# Reading the binding site of HapK through changes to a minibinder

A methionine on one helix of the bacterial REDY-like protein HapK lies among several hydrophobic side chains of a 73-residue minibinder. The binder's first and fourth helices meet this target helix, nearby loops and a strand. All structures and effects described here are predictions, and none comes from a binding measurement.

Target sequence: MPKFKMLVLSNAVDARDEEFNRWYDEVHLRDVFRVPGVTGAERYRMRSGKGWKYLAIYELECDDPAAVERELMARAGTDAMQMTDAFDMQSFYMGSAELITPFRAA

Starting binder: SAEEYTRKAAALLSAVERLGVRIDPEDFEELKRLLESMRASGPTLADIRRFSEIVYRQASINPGMLSFKDALN

A model of the two together, with the target as the first chain:
Amino acid sequence: MPKFKMLVLSNAVDARDEEFNRWYDEVHLRDVFRVPGVTGAERYRMRSGKGWKYLAIYELECDDPAAVERELMARAGTDAMQMTDAFDMQSFYMGSAELITPFRAA
Amino acid sequence: SAEEYTRKAAALLSAVERLGVRIDPEDFEELKRLLESMRASGPTLADIRRFSEIVYRQASINPGMLSFKDALN
Repeated sequence: MPKFKMLVLSNAVDARDEEFNRWYDEVHLRDVFRVPGVTGAERYRMRSGKGWKYLAIYELECDDPAAVERELMARAGTDAMQMTDAFDMQSFYMGSAELITPFRAA
Repeated sequence: SAEEYTRKAAALLSAVERLGVRIDPEDFEELKRLLESMRASGPTLADIRRFSEIVYRQASINPGMLSFKDALN
């Protein structure tokens, strides 16, 4: 099964970071894991984020990352994947990347 | 396929509306009109090109719209 990363860059609305992070960690990650193909997740606070404060990196094992993105898009904002008002829908970015060169320490 | 593109376009527009992603109101109305036409009569190449052009233009302005452009692929 091919491997991809899916990156989500985001901001909290109106300095509601505590609410945003609690929702993300306690609710959202579980909903994202229910999407077929999602096999891992890490969350980060950007140290020098020009325009974005938070980063989520998801591991994808799938044939078509666009299908995973479409499924996320279809679920977001429904009962299957409820969104918080603290998530800034005006500034977020989601995209996927294909592994080109694996490079590991021996 | 043409039917698959129409389904993807409908899902994109539904998500934009449901999530409140920022989009130029005139462009949003044109996207809705194109979708209605594609559903009623099947998408033409011109419909597909125009729908994609508007989405990609909005994507150059709004990261959220950029995130959804690959949904059409």

Each candidate is made from, and compared with, the best design so far, called the parent sequence. Changes are always to the binder.

## K to N at position 8, L to R at position 12, F to Y at position 68

K8 lies against the similarly charged target R70, L12 touches target M73, and F68 touches target M73 and F92. What do three replacements here do?

Result: The candidate is predicted to be strongly deleterious and has no reliable pose. A charge and a hydroxyl may be unwelcome beside the nonpolar methionine.

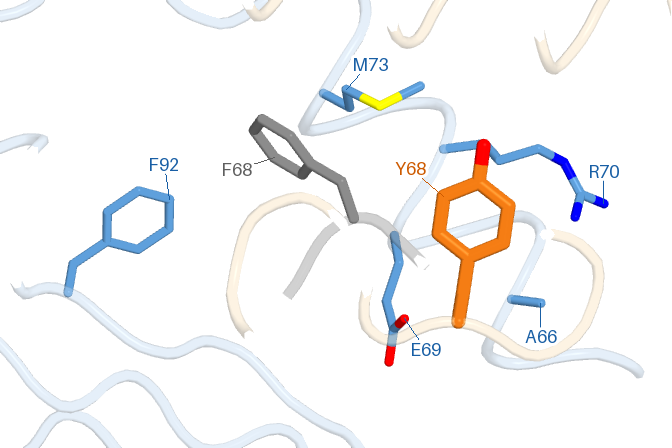
F to Y at position 68, overlaid on the parent's pose near target M73 and F92, with the old side chain gray, the new one orange and target residues blue. These views use one predicted model apiece and draw its polar contacts as dashes; the discussion ignores those that don't recur across predictions.

## A to L at position 15, L to N at position 19, A to L at position 71

A15 meets target M73, L19 meets target A76 and M89, and A71 meets target R70 and M73. How do two leucines and an amide fare?

Result: A strongly deleterious effect is predicted, with the binder's placement uncertain. The leucines may crowd the target helix, while asparagine offers less nonpolar contact.

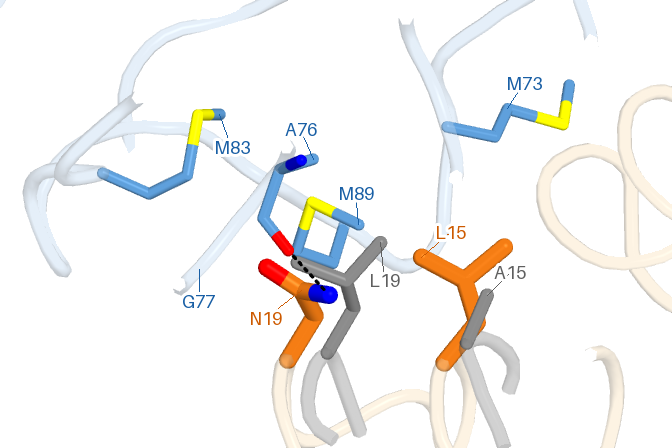
L to N at position 19 and A to L at position 15, with target M73, A76 and M89.

## P to Q at position 63, F to Y at position 68, K to G at position 69

P63 rests against target S91 and F68 against target M73 and F92; K69 has no lasting contact. What follows from changing all three?

Result: Together they are predicted to be highly deleterious, and no dependable complex emerges. Glycine could loosen helix 4, or the tyrosine hydroxyl could lack a partner.

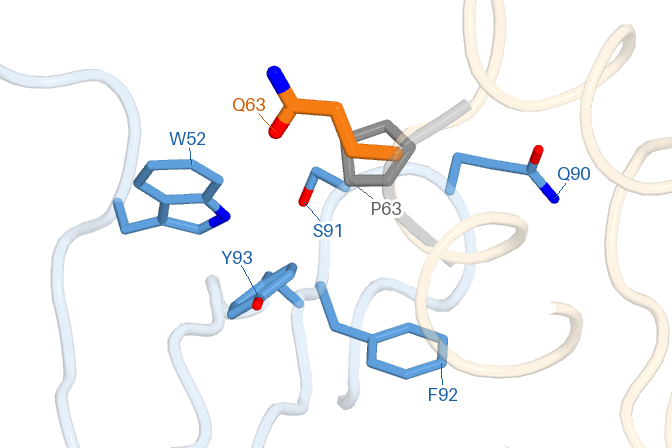
P to Q at position 63, near target S91 and Y93.

## L to R at position 12, P to L at position 63, G to P at position 64

L12 touches target M73 and P63 touches target S91, while G64 forms a backbone-to-backbone hydrogen bond with target F92. What happens when the proline moves along one place and an arginine arrives?

Result: The prediction is strongly deleterious, without a trustworthy pose. Proline has no backbone NH and restricts the chain, which could disrupt the pairing with target F92.

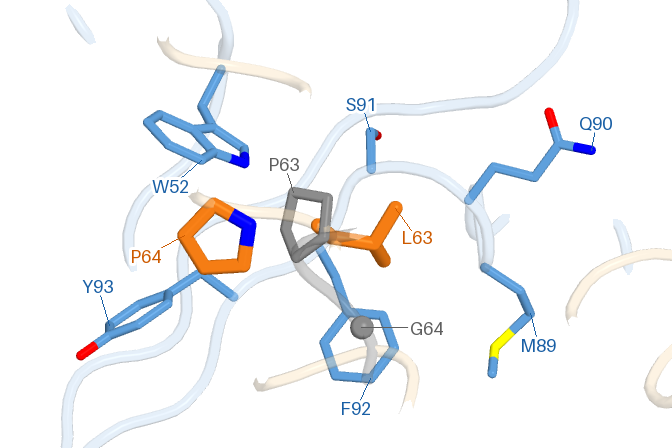
P to L at position 63 and G to P at position 64, beside target S91 and F92.

## L to H at position 66, D to M at position 70, A to P at position 71

L66 contacts target Y93, D70 sits near the like charge of target E69, and A71 contacts target R70 and M73. How does this version of helix 4 compare?

Result: It is predicted to be severely deleterious, with docking unresolved. Any gain from removing the charge may be outweighed by proline distorting the helix.

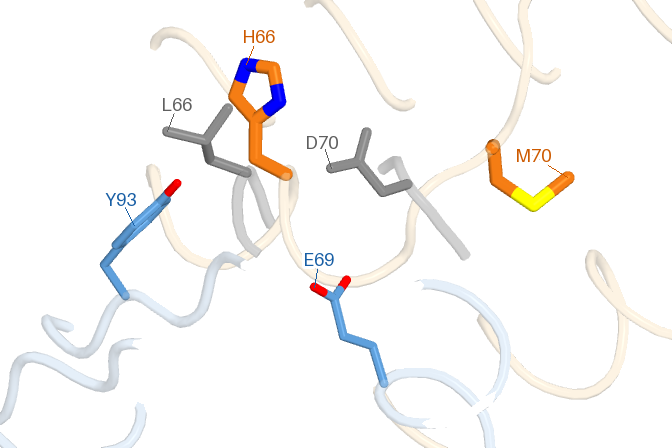
D to M at position 70 and L to H at position 66, overlaid on the parent's pose with target E69 and Y93.

## G to F at position 64, S to F at position 67

G64 pairs with the backbone of target F92. S67 touches target F92 and M94 and hydrogen-bonds to the latter's backbone. What is the effect of two aromatic rings?

Result: The pair is predicted to be strongly deleterious, leaving no credible pose. The rings probably obstruct close approach to the target backbone, and the serine hydroxyl is gone.

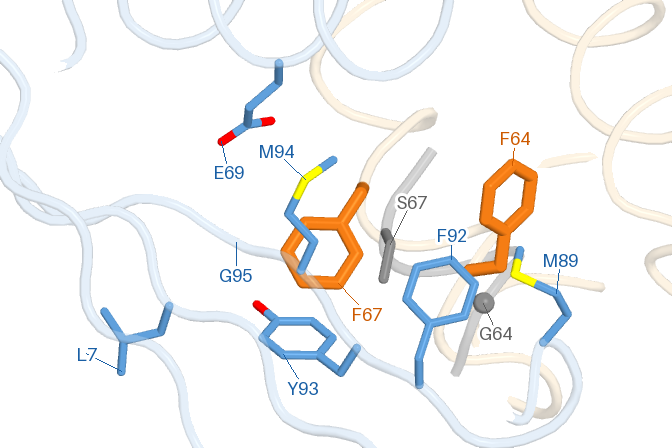
S to F at position 67 and G to F at position 64, overlaid on the parent's pose near target F92 and M94.

## A to E at position 15, P to L at position 63, D to E at position 70

A15 adjoins target M73, P63 adjoins target S91, and D70 is near target E69. How do two glutamates and a leucine perform?

Result: A large deleterious effect is predicted, and the binding mode is uncertain. One glutamate may bury a charge against methionine, while the other preserves a likely repulsion.

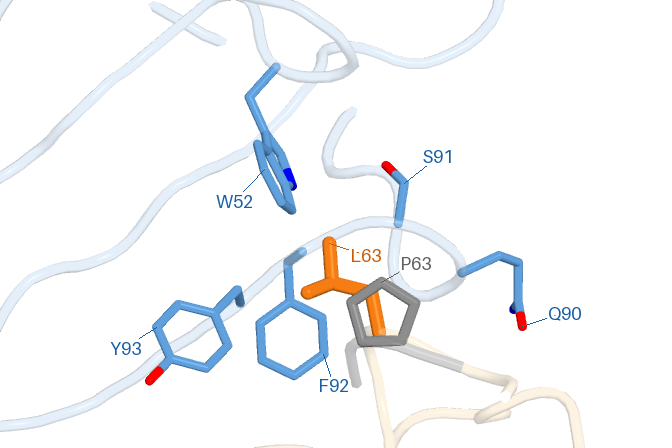
P to L at position 63, overlaid on the parent's pose by target S91 and Y93.

## P to D at position 63, S to E at position 67, F to L at position 68

P63 meets target S91, S67 hydrogen-bonds to the backbone of target M94, and F68 contacts target M73 and F92. What comes of two acids and a smaller hydrophobe?

Result: This combination is predicted to be highly deleterious and yields no convincing complex. Carboxylates may pair poorly with backbone carbonyls, and leucine fills less space than phenylalanine.

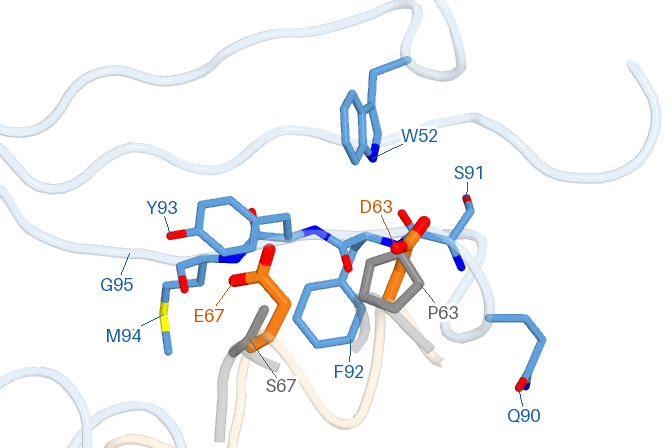
S to E at position 67 and P to D at position 63, overlaid on the parent's pose along target S91 to M94.

## L to A at position 19, L to N at position 66

L19 lies against target A76 and M89, and L66 against target Y93. How much does replacing both leucines matter?

Result: The replacements are predicted to be strongly deleterious, with no settled pose. Losing hydrophobic surface at two separate patches is a plausible cause.

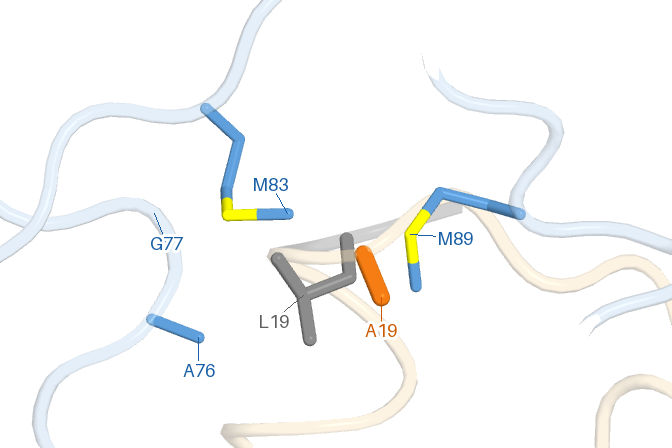
L to A at position 19, near target A76 and M89.

## R to Y at position 18, V to S at position 21, S to V at position 67

R18 hydrogen-bonds to the backbone of target M73, A74 and A76. V21 grazes target M89, Q90 and F92, and S67 bonds to the backbone of target M94. What does this exchange do?

Result: The predicted effect is severely deleterious, and placement is unreliable. Tyrosine cannot match arginine's several hydrogen-bond donors, and valine has no hydroxyl, so two anchors may be lost.

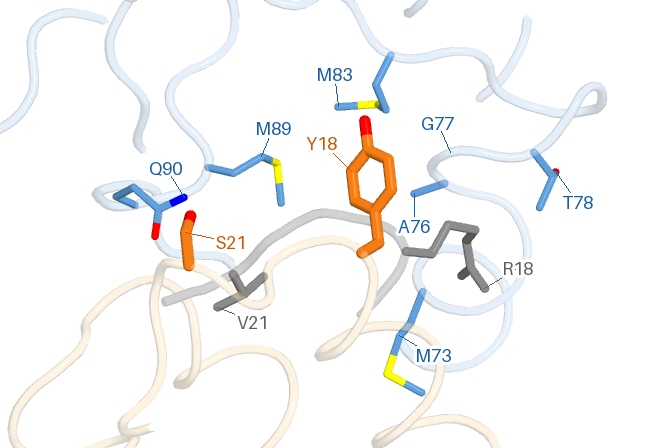
R to Y at position 18 and V to S at position 21, overlaid on the parent's pose with target M73, A76 and M89.

## P to D at position 63, F to W at position 68

P63 touches target S91, and F68 sits against target M73 and F92. How do an acid and a larger ring compare?

Result: They are predicted to be strongly deleterious, giving no well-defined complex. Tryptophan may not fit. Every candidate replacing F68 has fared badly, though each carries other changes too.

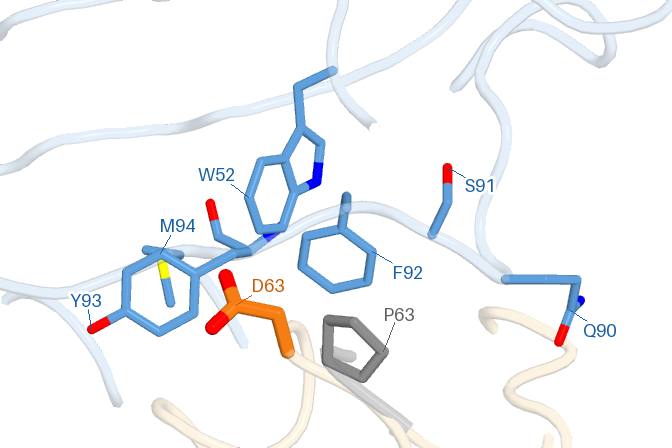
P to D at position 63, overlaid on the parent's pose near target S91 and F92.

## R to Q at position 18, A to L at position 71

Besides its hydrogen bonds, R18 leans on target G77 and T78; A71 is close against target R70 and M73. What do glutamine and leucine bring?

Result: Again the prediction is highly deleterious, with the pose in doubt. Glutamine may be too short to cap the target helix's end as arginine seems to, and leucine may be too bulky.

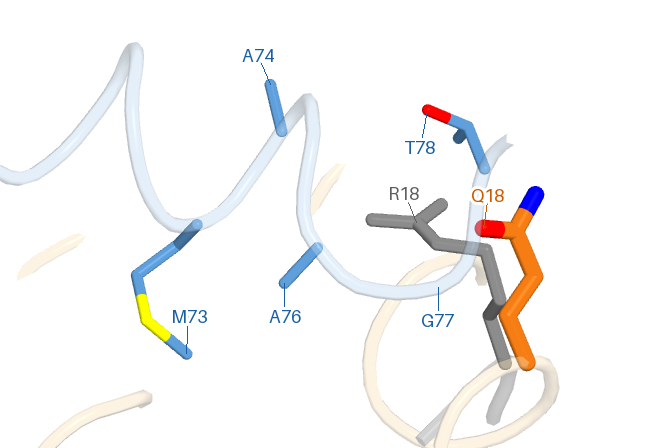
R to Q at position 18, with target M73, A74 and A76.

## L to F at position 19, P to L at position 63, L to G at position 66

L19 contacts target A76 and M89, P63 contacts target S91, and L66 contacts target Y93. What happens when bulk is redistributed among them?

Result: The candidate is predicted to be strongly deleterious and cannot be placed reliably. Glycine offers the target tyrosine no side chain and may weaken helix 4.

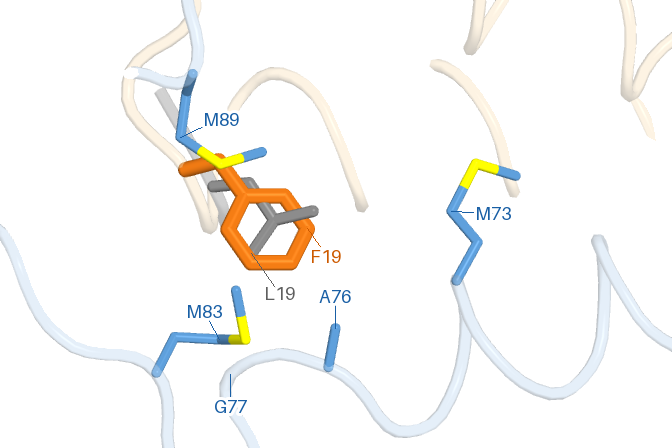
L to F at position 19, beside target A76, M83 and M89.

## A to I at position 11, P to V at position 63, G to S at position 64

A11 only brushes target M73, P63 touches target S91, and G64 pairs with the backbone of target F92. How do two branched side chains and a hydroxyl fare?

Result: The trio is predicted to be strongly beneficial and becomes the parent sequence. I11 reaches target A74, and V63 touches target Y93 as well as S91. S64 lies against target F92 and hydrogen-bonds to the backbone of target M89 and Q90. The A71 backbone gains a bond to target R70, while L12 leaves target M73. These modest enlargements seem to fill available space, though their separate contributions are unknown.

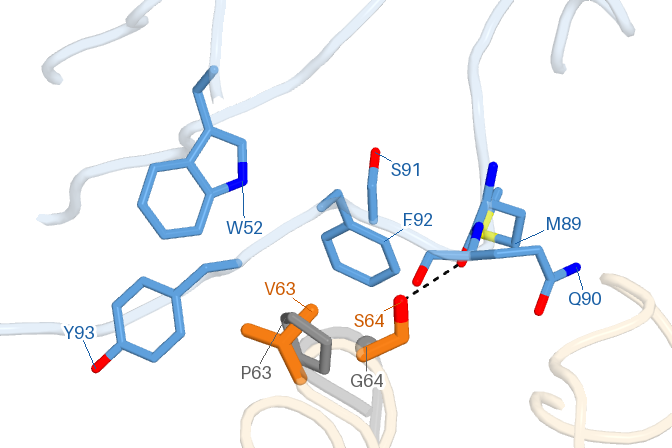
P to V at position 63 and G to S at position 64, along target M89 to Y93.

## A to F at position 15, S to H at position 64

A15 touches target M73, and S64 bonds to the backbone of target M89 and Q90. What do rings at these positions do?

Result: A strongly deleterious effect is predicted. F15 contacts target M73, A76, M89 and F92, and L19 reaches target M83, but H64 keeps only the hydrogen bond to target Q90. S67 and F68 lose touch with target F92, and A71 no longer nestles against target R70. The added bulk appears to displace helix 4.

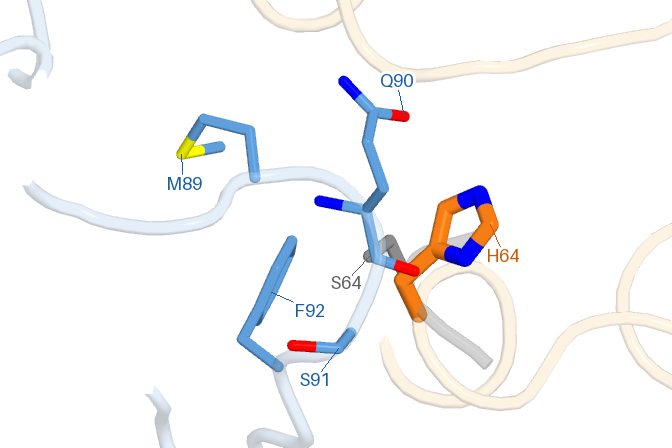
S to H at position 64, near target M89, Q90 and F92.

## E to D at position 36, D to N at position 70

E36, on helix 2, has no lasting target contact, and D70 sits near target E69. What follows from a shorter acid and an amide?

Result: The pair is predicted to be beneficial and is carried forward as the parent sequence. N70 hydrogen-bonds to target E69, while D36 stays away from the target. Turning a repulsion into a hydrogen bond is the likely explanation, although neither change is tested alone.

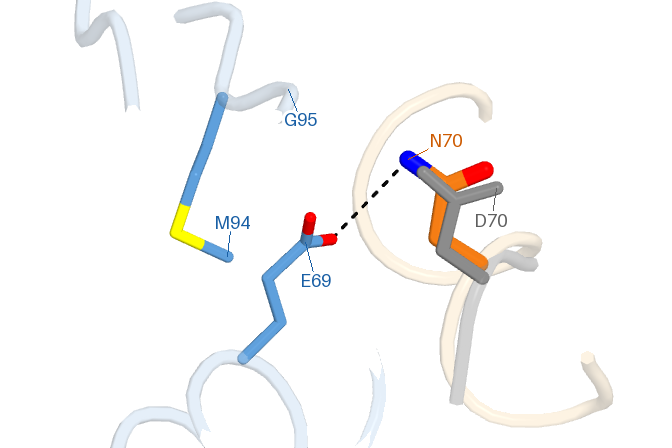
D to N at position 70, with target E69 and M94.

## G to P at position 20, V to L at position 21

In the loop after helix 1, the G20 backbone bonds to target Q90 and V21 touches target M89. How does a stiffer, bulkier loop compare?

Result: It is predicted to be deleterious. P20 keeps the bond, and both new residues touch target M89, so contacts do not explain the decline. Proline may strain a turn that suits glycine.

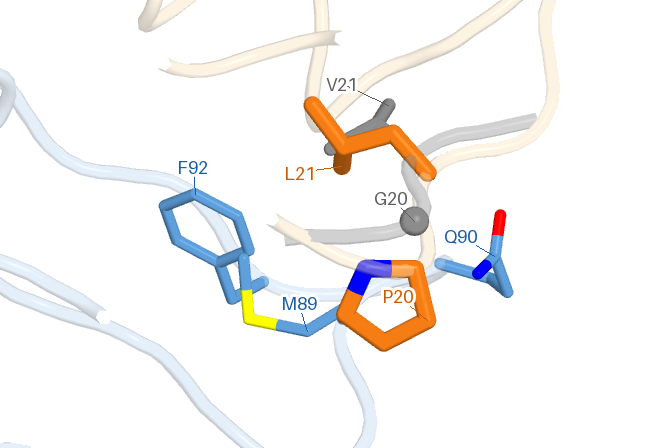
V to L at position 21 and G to P at position 20, beside target M89 and Q90.

## K to H at position 8, K to A at position 69

K8 lies against the positive target R70, and K69 makes no lasting contact. What is the effect of replacing both lysines?

Result: The changes are predicted to be neutral, and the parent sequence stays. H8 hydrogen-bonds to target R70, which also gains a contact with I11 and is no longer near R7. N70 adds a bond to the backbone of target M94. The contacts do not explain why no improvement follows.

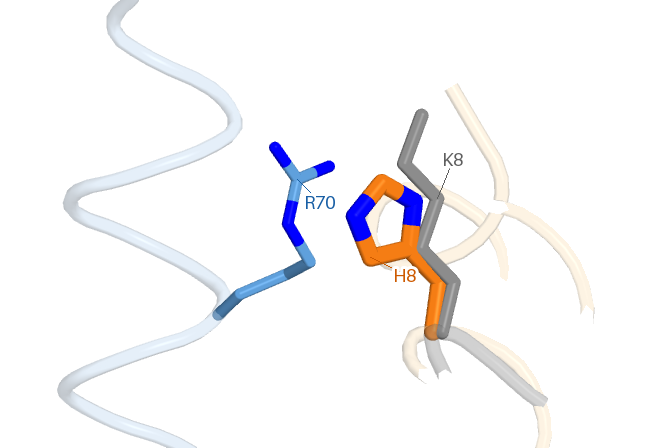
K to H at position 8, next to target R70.

## What HapK asks of a binder

The best design is predicted to improve greatly on the start. It carries I11, V63 and S64 from one candidate and D36 and N70 from another.

Final binder: SAEEYTRKAAILLSAVERLGVRIDPEDFEELKRLLDSMRASGPTLADIRRFSEIVYRQASINVSMLSFKNALN

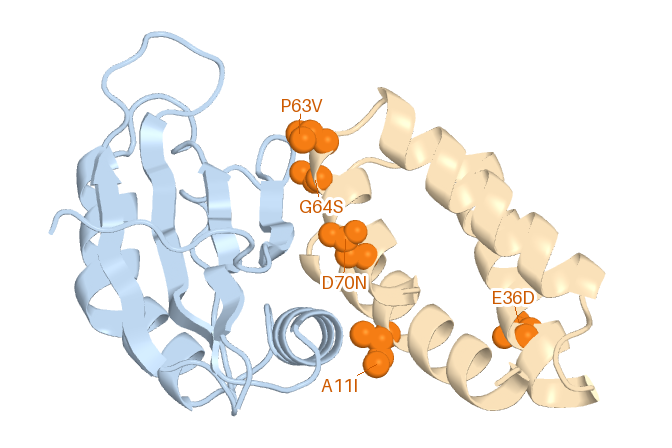
The whole final complex, with the target pale blue, the binder pale orange and side chains that differ from the start as orange spheres.

Because changes always come in groups, preferences at single positions are inferences. The predictions favor close nonpolar contact around target M73 and F92, supplied by binder F68 and the small A15 and A71. Medium-sized hydrophobes suit the neighboring patches: binder I11 against target A74, L19 and V21 against target M89, and V63 and L66 against target Y93.

They also favor hydrogen bonds to the target's backbone, from a long arginine at binder position 18 and compact serines at 64 and 67. The binder loop bonds to target Q90 through the backbone of G20 and R22, and a neutral amide at binder position 70 complements target E69.

The predictions argue against large side chains at binder positions 15, 64, 67 and 71, charges facing target M73, and an acid facing target E69. They likewise disfavor giving up the leucines at 19 and 66, or introducing proline at 20, 64 or 71.